The starting design is a nanobody that meets the strands of its target, a DpnD/PcfM-like protein from Butyrivibrio, with its CDR2 and CDR3 loops.

Target: MATAKVNAKIELQFGDKAINEEQLISMAKNAYGKKDIKNLDIYVKPEESKAYYVVNNDITGNFDL

Starting nanobody: QVQLVESGGGSVQAGGSLRLSCAASGSIDSIRIYGWFRQAPGKEREGVAALLVFVDVAYYANSVKGRFTVSLDNAKNTVYLQMNSLKPEDTALYYCAAVKRNSVSLFSPSTYAYWGQGTQVTVSA

In silico complex, binder last:
């Protein structure tokens, strides 16, 4: 399988907020609180003003946007 | 006040398939995560799959990735575990579990509040 890496920027804009990918990652890392992250999935729910994370395919949590 | 009832277990030869069902009833609107666990004789209960209802994604233990699929039929309030390419080491009592929180360890039994009685899966060589 050939994979091409795209240099991308993602910014969520909703209500009076703008949150980019780096901010989401930083917020998830802070909410999780440990330094053993090998895999991080972030699911954003703007209608709930929350995001959810899954660390290392096992530990779940959330943070406010 | 959540009740979980598993069904669909049985005996199958290696390479075969089974679909387990977990019918949920009671105060189920607030369930955030369903989990499937299994326990072989003499072993600890281990996590197999988890469905994060609040974001509609699934996570799997490495031993079953690519072979098992979890899904939810909202109309029937039933969680399914499709098990393909079954191996003798998949032989175990399979449990459905649920929790109303979304900050947990997906594959730790201690984080789940509601449990079914289990359904036996036996895979012969």
């Amino acid at each position: 399988m050939a994979t091409a890496k795209v240099n991308a920027k993602i910014e969520l804009q909703f209500g009076d907020k703008a949150i980019n990918e780096e901010q989401l990652i930083s917020m998830a890392k802070n909410a999780y609180g440990k330094k053993d992250i090998k895999n991080l999935d972030i699911y954003v729910k703007p209608e709930e003003s929350k995001a959810y994370y899954v660390v290392n395919n096992d530990i779940t949590g959330n943070f406010d946007l | 006040q959540v009740q979980l009832v598993e069904s669909g277990g049985g005996s199958v030869q290696a390479g075969g398939s089974l679909r387990l069902s977990c019918a949920a009833s009671g105060s189920i609107d607030s369930i955030r995560i369903y989990g499937w666990f299994r326990q072989a004789p003499g072993k600890e209960r281990e996590g197999v799959a988890a469905l994060l209802v609040f974001v509609d994604v699934a996570y799997y233990a490495n031993s079953v990735k690519g072979r098992f699929t979890v899904s939810l039929d909202n109309a029937k309030n039933t969680v399914y575990l499709q098990m393909n390419s079954l191996k003798p080491e998949d032989t175990a009592l399979y449990y459905c579990a649920a929790v109303k929180r979304n900050s947990v360890s997906l594959f730790s039994p201690s984080t789940y509040a509601y449990w079914g009685q289990g359904t036996q899966v036996t895979v012969s060589a």

Numbering runs sequentially along each chain, not by an antibody scheme. In CDR2, the binder's Phe54, Val55, Val57 and Tyr59 cover a patch around target Tyr43 and Tyr52. In CDR3, binder residues 102 to 107 follow the target strand from Asp58 to Asn62, with Val104 and Leu106 pairing backbone to backbone. All structures and binding outcomes here are computed predictions, not measurements. Each round makes changes to the baseline, the best design so far.

Q: Binder Ile33, in CDR1, grazes target Thr60, and binder Ser105 hydrogen-bonds to target Asp58. What do I33L and S105T do?

A: They are predicted to diminish binding. Leu33 finds no steady partner, Thr105 only brushes target Asp58 and Ile59, and binder Asn102 lets go of target Tyr52 and Asn62. Threonine keeps a hydroxyl, but its branching may make that group harder to aim.

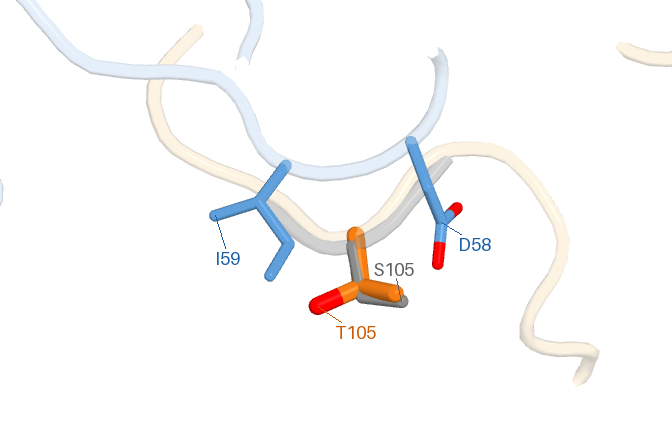
S105T beside target Asp58 and Ile59, with the old side chain gray, the new one orange and target residues blue. In every panel, a dashed line is a polar contact in that particular model; a bond that most other predictions lack is treated as absent in the text.

Q: Binder Val57 rests on target Tyr43. Binder Tyr59 hydrogen-bonds to target Asp41 and Tyr43 and lies against Asp41, Val54 and Asn57. How do V57L and Y59T fare?

A: The predicted loss is large. No reliable pose emerges, so new contacts cannot be described. Threonine may be too short to replace tyrosine's reach.

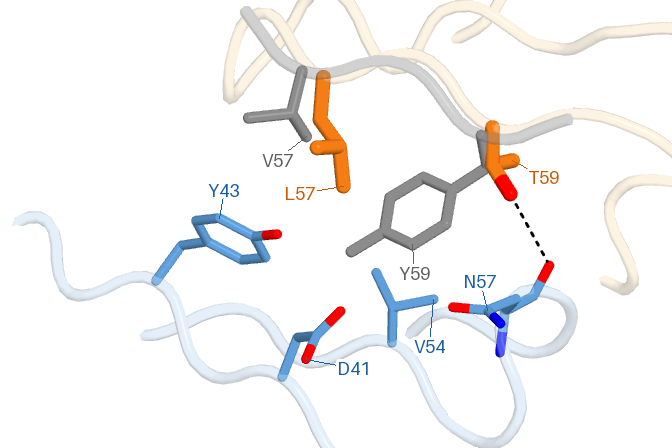
Y59T and V57L with target Asp41, Tyr43, Val54 and Asn57.

Q: Binder Leu106 bonds through its backbone to target Asp58 and nestles against Asp58 and Thr60. What if L106S accompanies V57I, at the Tyr43 contact?

A: The pair comes out far behind in the prediction. The pose shifts, and binder Ser103 loses its bond to target Asn62. Ile57 still meets Tyr43, while Ser106 keeps the backbone bonding and adds a bond to Asp58's backbone. Leucine's packing is gone, however, and a polar contact may be a poor substitute.

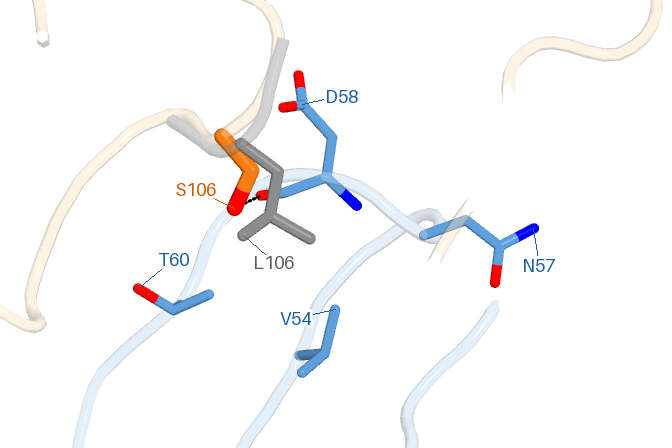
L106S with target Val54, Asn57, Asp58 and Thr60.

Q: Binder Phe54 leans on target Tyr52 and bonds through its backbone to target Lys45. What follows from F54H together with Y59F, which removes the hydroxyl facing target Asp41 and Tyr43?

A: Binding is predicted to weaken sharply. His54 keeps the backbone bond and reaches target Glu48, but leaves Tyr52. Phe59 still packs but cannot bond to Asp41 or Tyr43, and binder Asn102 releases target Asn62. Either change could be responsible.

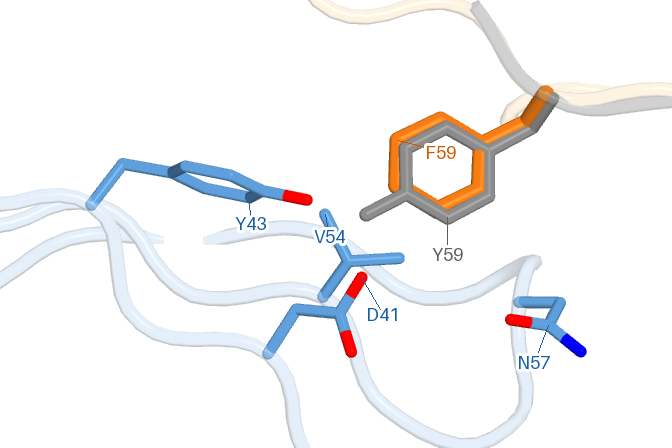
Y59F with target Asp41, Tyr43, Val54 and Asn57.

Q: Suppose Y59F is paired with S105H, replacing the serine that bonds to target Asp58?

A: The result is a predicted loss. Phe59 retains only target Val54 and Asn57, His105 settles against target Ile59 instead, and binder Ser103 loses Asn62. Each change removes a hydroxyl from a target aspartate, a pairing that nonpolar contact seems not to replace.

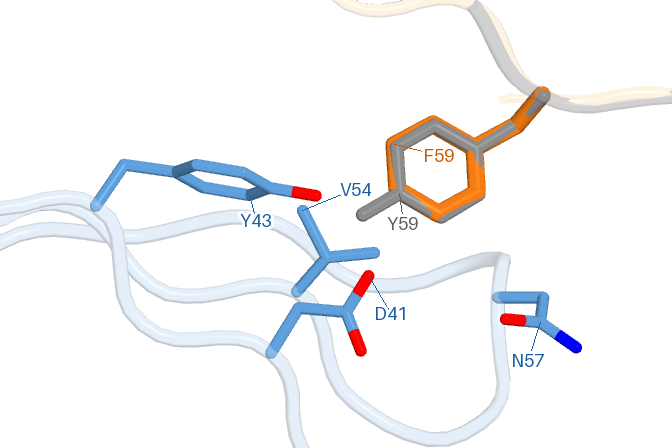
Y59F near target Asp41, Tyr43, Val54 and Asn57.

Q: Binder Val55 sits against target Tyr43 and Tyr52. How does V55N do alongside Y59F, at the Asp41 and Tyr43 contact?

A: Together they are predicted to diminish binding greatly. Asn55 hardly reaches Tyr43, and Phe59 again holds only target Val54 and Asn57. Binder Phe54 gains contact with target Tyr43 and Lys45, but CDR3's bonds to Asn62 disappear. A polar amide probably suits the aromatic patch less than valine does.

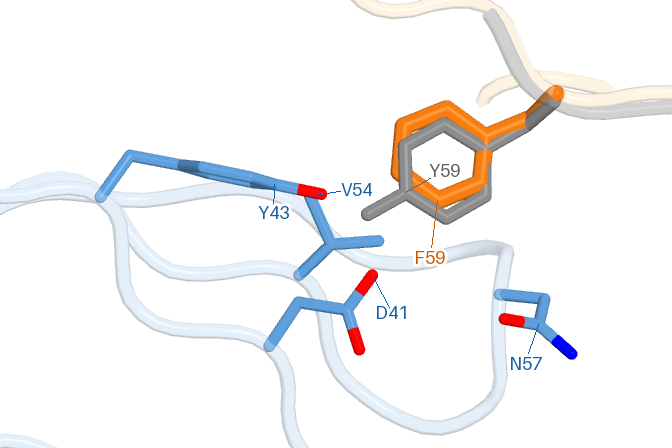
Y59F among target Asp41, Tyr43, Val54 and Asn57.

Q: Binder Val57 and Tyr59 both meet target Tyr43. What happens when V57Y and Y59S move the tyrosine along the chain?

A: This design falls far behind in the prediction. Tyr57 covers target Tyr43 and Val54 and bonds to target Asn57, whose backbone also bonds to Ser59. Neither restores the bonds to Asp41 and Tyr43, so the tyrosine's placement probably matters.

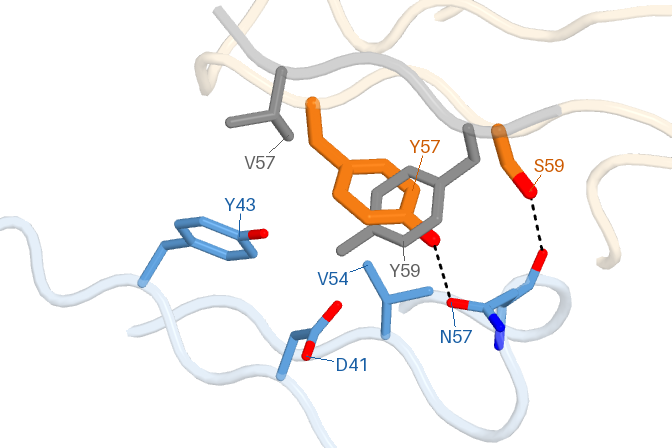
Y59S and V57Y with target Asp41, Tyr43, Val54 and Asn57.

Q: Binder Phe54 and Asn102 both touch target Tyr52, and Asn102 also bonds to target Asn62 and, through its backbone, Thr60. What of F54W with N102Y?

A: Predicted binding is about unchanged, and the baseline stays. Both new rings lie against Tyr52 and the backbone bonds persist, while binder residues 102 and 103 lose Asn62. Larger aromatic surfaces may offset that loss.

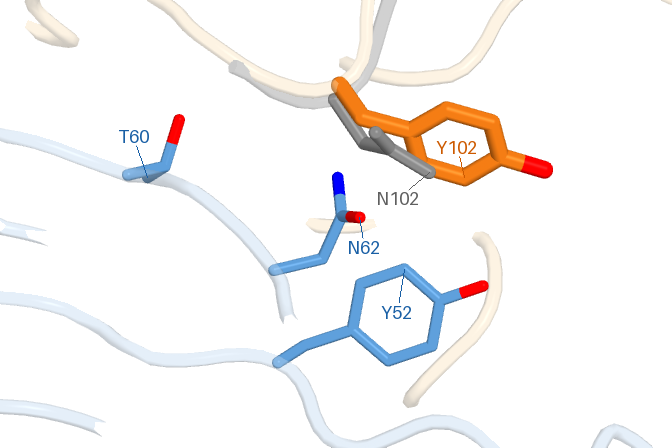
N102Y with target Tyr52, Thr60 and Asn62.

Q: Binder Val104 pairs its backbone with target Thr60. How does V104I fare with N102D, at the contact with target Tyr52, Thr60 and Asn62?

A: They are predicted to boost binding, and both enter the baseline. Their contacts stay the same, leaving the gain unexplained. Aspartate may accept Asn62's hydrogen bond more strongly, and isoleucine, branched like valine, suits a strand. In this baseline, binder Arg32 bonds to target Tyr52, and Ser103 sits more loosely.

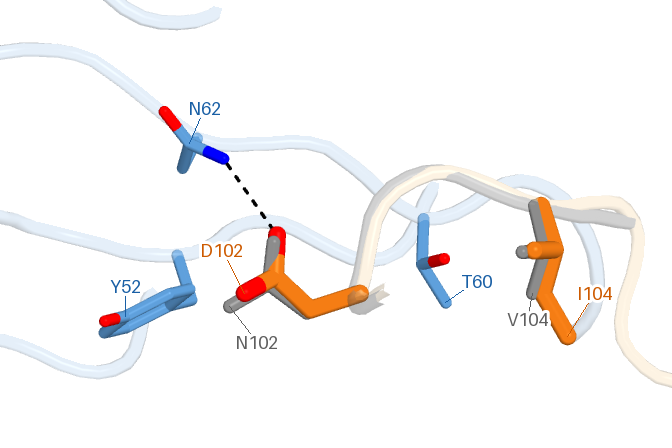
N102D and V104I with target Tyr52, Thr60 and Asn62.

Q: Binder Asp102 now meets target Tyr52, Thr60 and Asn62, while Tyr59 still bonds to target Asp41 and Tyr43. What do Y59F and D102A bring?

A: They bring a large predicted loss. Ala102 keeps only its backbone bond to Thr60, and Phe59 packs without hydrogen bonding. Both loops give up polar contacts, which likely adds up.

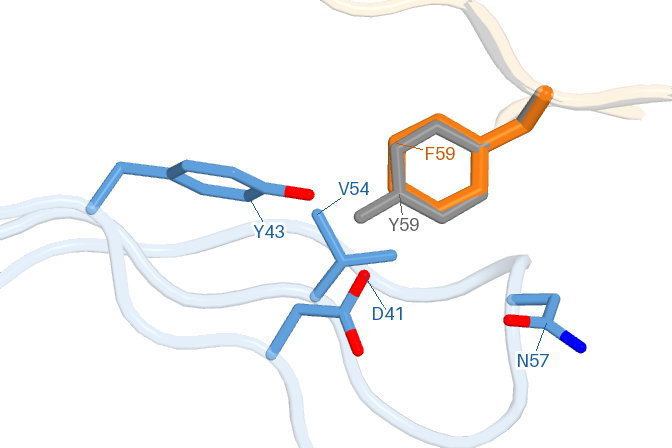
Y59F beside target Asp41, Tyr43, Val54 and Asn57.

Q: Binder Ser103 skims target Thr60, Gly61 and Asn62. What if S103I joins Y59N, replacing the ring that spans target Asp41, Tyr43, Val54 and Asn57?

A: The combination is predicted to weaken binding. Asn59 bonds only to target Asn57. Ile103 settles on Gly61 and binder Val55 gains target Tyr52, but these apparently cannot make up for the tyrosine.

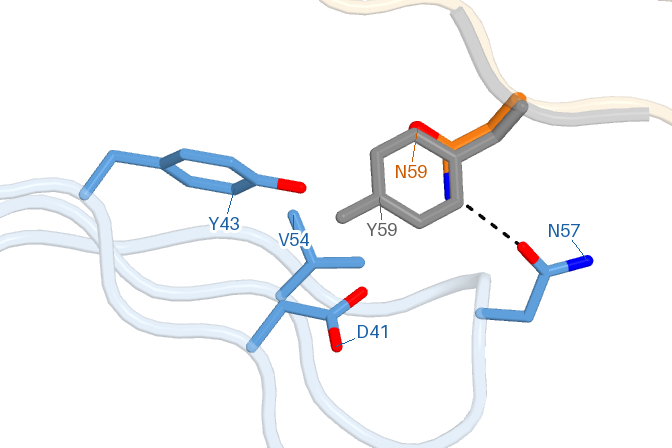
Y59N with target Asp41, Tyr43, Val54 and Asn57.

Q: Binder Val57 touches target Tyr43, and binder Leu106 holds target Asp58 and Thr60. Where do V57L and L106K lead?

A: They land far behind in the prediction. The nanobody shifts, leaving Leu57 and Lys106 just brushing target Ser26 and Met27, respectively. Binder Arg32 and Tyr59 lose their hydrogen bonds. Lysine might seem a match for Asp58, but no salt bridge forms, and leucine's nonpolar fit may matter more.

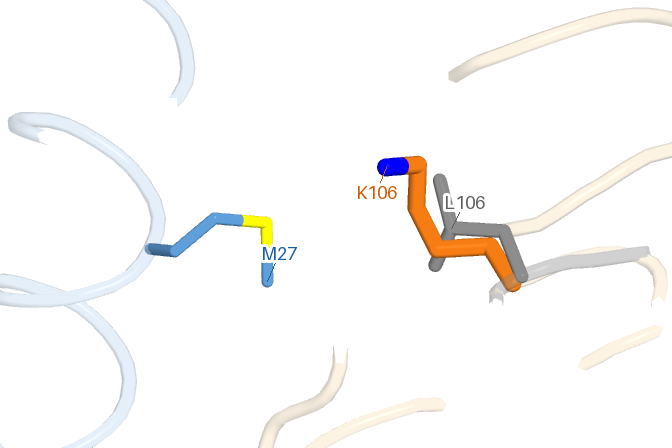
L106K near target Met27, with the old binder laid onto the new pose.

Q: Binder Arg32 bonds to target Tyr52, and binder Val55 now lies against target Tyr43 and Lys45. What is the effect of R32S and V55T?

A: The prediction is diminished binding. Ser32 has no stable contact, and binder Asp102 leaves Tyr52. Thr55 still fits against Tyr43 and Tyr52, so arginine's lost reach or threonine's added polarity could be the cause.

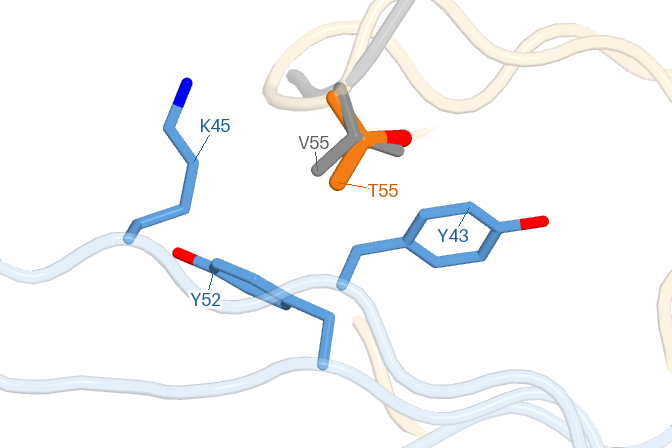
V55T with target Tyr43, Lys45 and Tyr52.

Q: Binder Asp102 and Ile104 both bond to target Thr60 through their backbones, and Asp102 also meets Tyr52 and Asn62. How do D102L and I104L compare?

A: They are predicted to weaken binding markedly. Leu102 keeps only Tyr52, and Leu104 loses the strand pairing, although binder Ser103 picks up a backbone bond to Thr60. Leucine lacks the branch near the backbone that may help valine and isoleucine hold this strand.

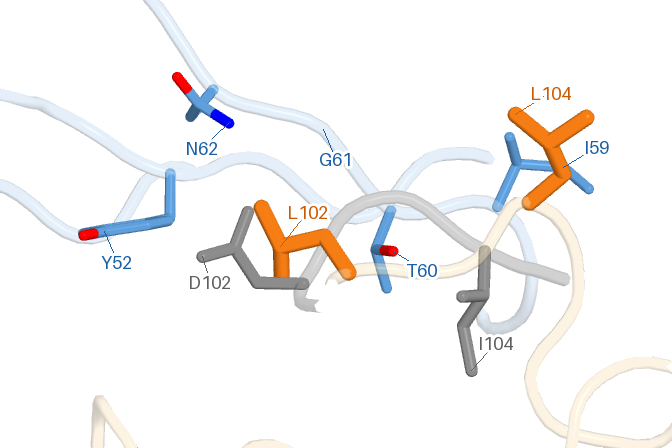
D102L and I104L with target Tyr52, Ile59, Thr60, Gly61 and Asn62.

Q: Binder Ile33 is at the fringe of target Thr60, while Phe54 meets target Lys45 and Tyr52. What comes of I33L with F54R?

A: This is a predicted loss. Leu33 packs against Thr60, and Arg54 keeps the old contacts while forming a salt bridge with target Glu48. Binder Val55 gains Tyr52, but Arg32 and Asp102 lose it, and Asp102 also releases Thr60. These disruptions may outweigh the salt bridge.

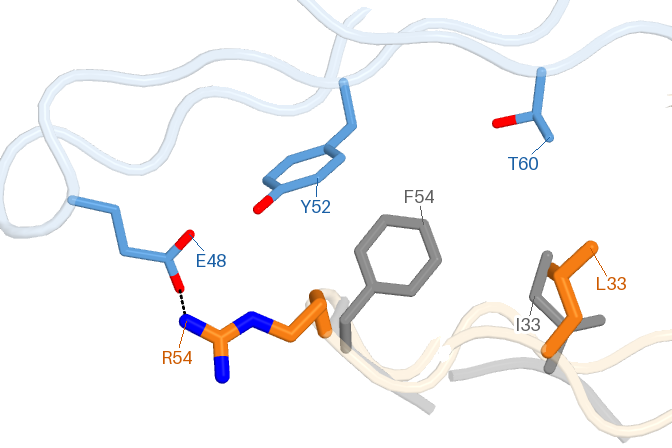
F54R and I33L with target Glu48, Tyr52 and Thr60.

Q: Binder Phe54 holds target Lys45 and Tyr52, and binder Val57 meets target Tyr43. How about F54Y and V57K?

A: The pair is predicted to strengthen binding and joins the baseline. Both residues keep their predecessors' contacts, and binder Val55 gains Tyr52. Tyrosine preserves the ring, and lysine's hydrocarbon stem can lie along Tyr43. The gain may reflect better packing, but neither change can be credited alone.

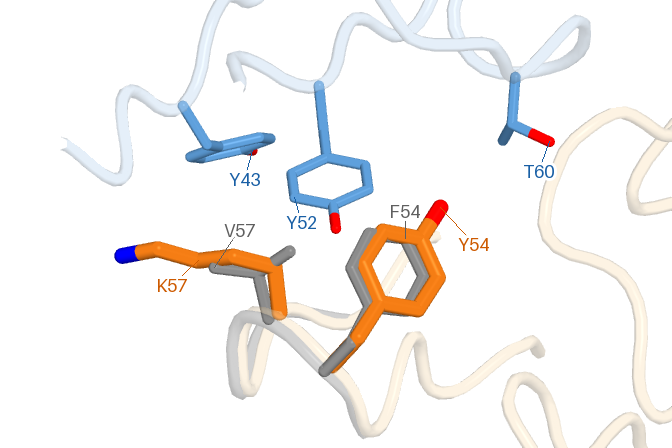
F54Y and V57K with target Tyr43, Tyr52 and Thr60.

Q: Binder Leu52 lightly touches target Val54 and Thr60. Binder Phe107 rests against target Asp58 and bonds to it through its backbone. What do L52F and F107Y do?

A: They come out far behind in the prediction. Phe52 makes fuller contact with Val54 and Thr60, while Tyr107 stays against Asp58 but loses the backbone bond. The added bulk may nudge CDR3 out of place.

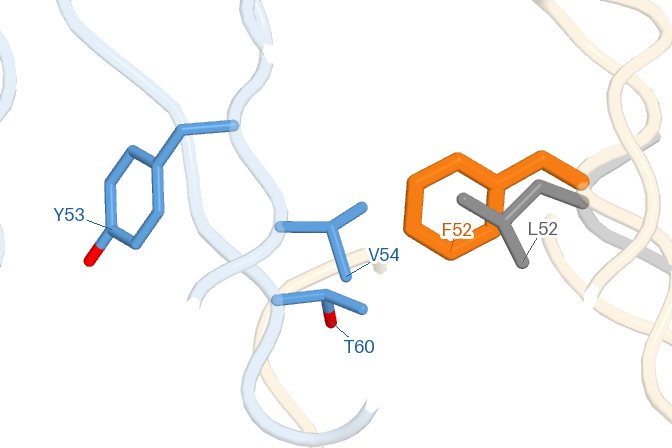
L52F with target Tyr53, Val54 and Thr60.

The best design overall carries F54Y, V57K, N102D and V104I. It comes out far ahead of the start in the prediction, with a confidently modelled interface.

Final nanobody: QVQLVESGGGSVQAGGSLRLSCAASGSIDSIRIYGWFRQAPGKEREGVAALLVYVDKAYYANSVKGRFTVSLDNAKNTVYLQMNSLKPEDTALYYCAAVKRDSISLFSPSTYAYWGQGTQVTVSA

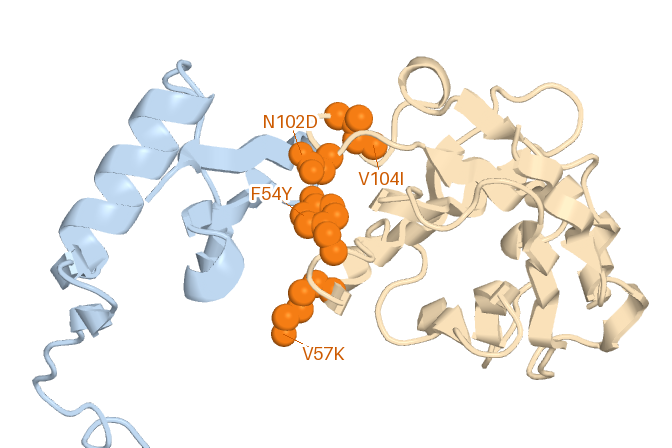
The final complex, with the target pale blue, the binder pale orange and side chains that differ from the start as orange spheres.

Because changes come in pairs, preferences at single positions remain inferences. In CDR2, the predictions favor Tyr59, whose hydroxyl bonds to target Asp41 and Tyr43 while its ring covers target Val54 and Asn57. Every design replacing it falls behind. Around target Tyr43 and Tyr52, they favor a sizeable aromatic at binder position 54, nonpolar valine at 55 and lysine at 57, with CDR1's Arg32 reaching Tyr52.

In CDR3, the predictions favor intact backbone pairing with target Asp58 and Thr60. That goes with aspartate at binder position 102 facing target Asn62, isoleucine or valine at 104, a small serine at 105 bonding to Asp58, and hydrophobic Leu106 and Phe107. They disfavor designs with polar residues at 55 or 106, alanine or leucine at 102, or leucine at 33, 57 or 104. New contacts, even a salt bridge to target Glu48, bring no predicted gain here when the backbone bonds or Tyr59's hydrogen bonds are given up.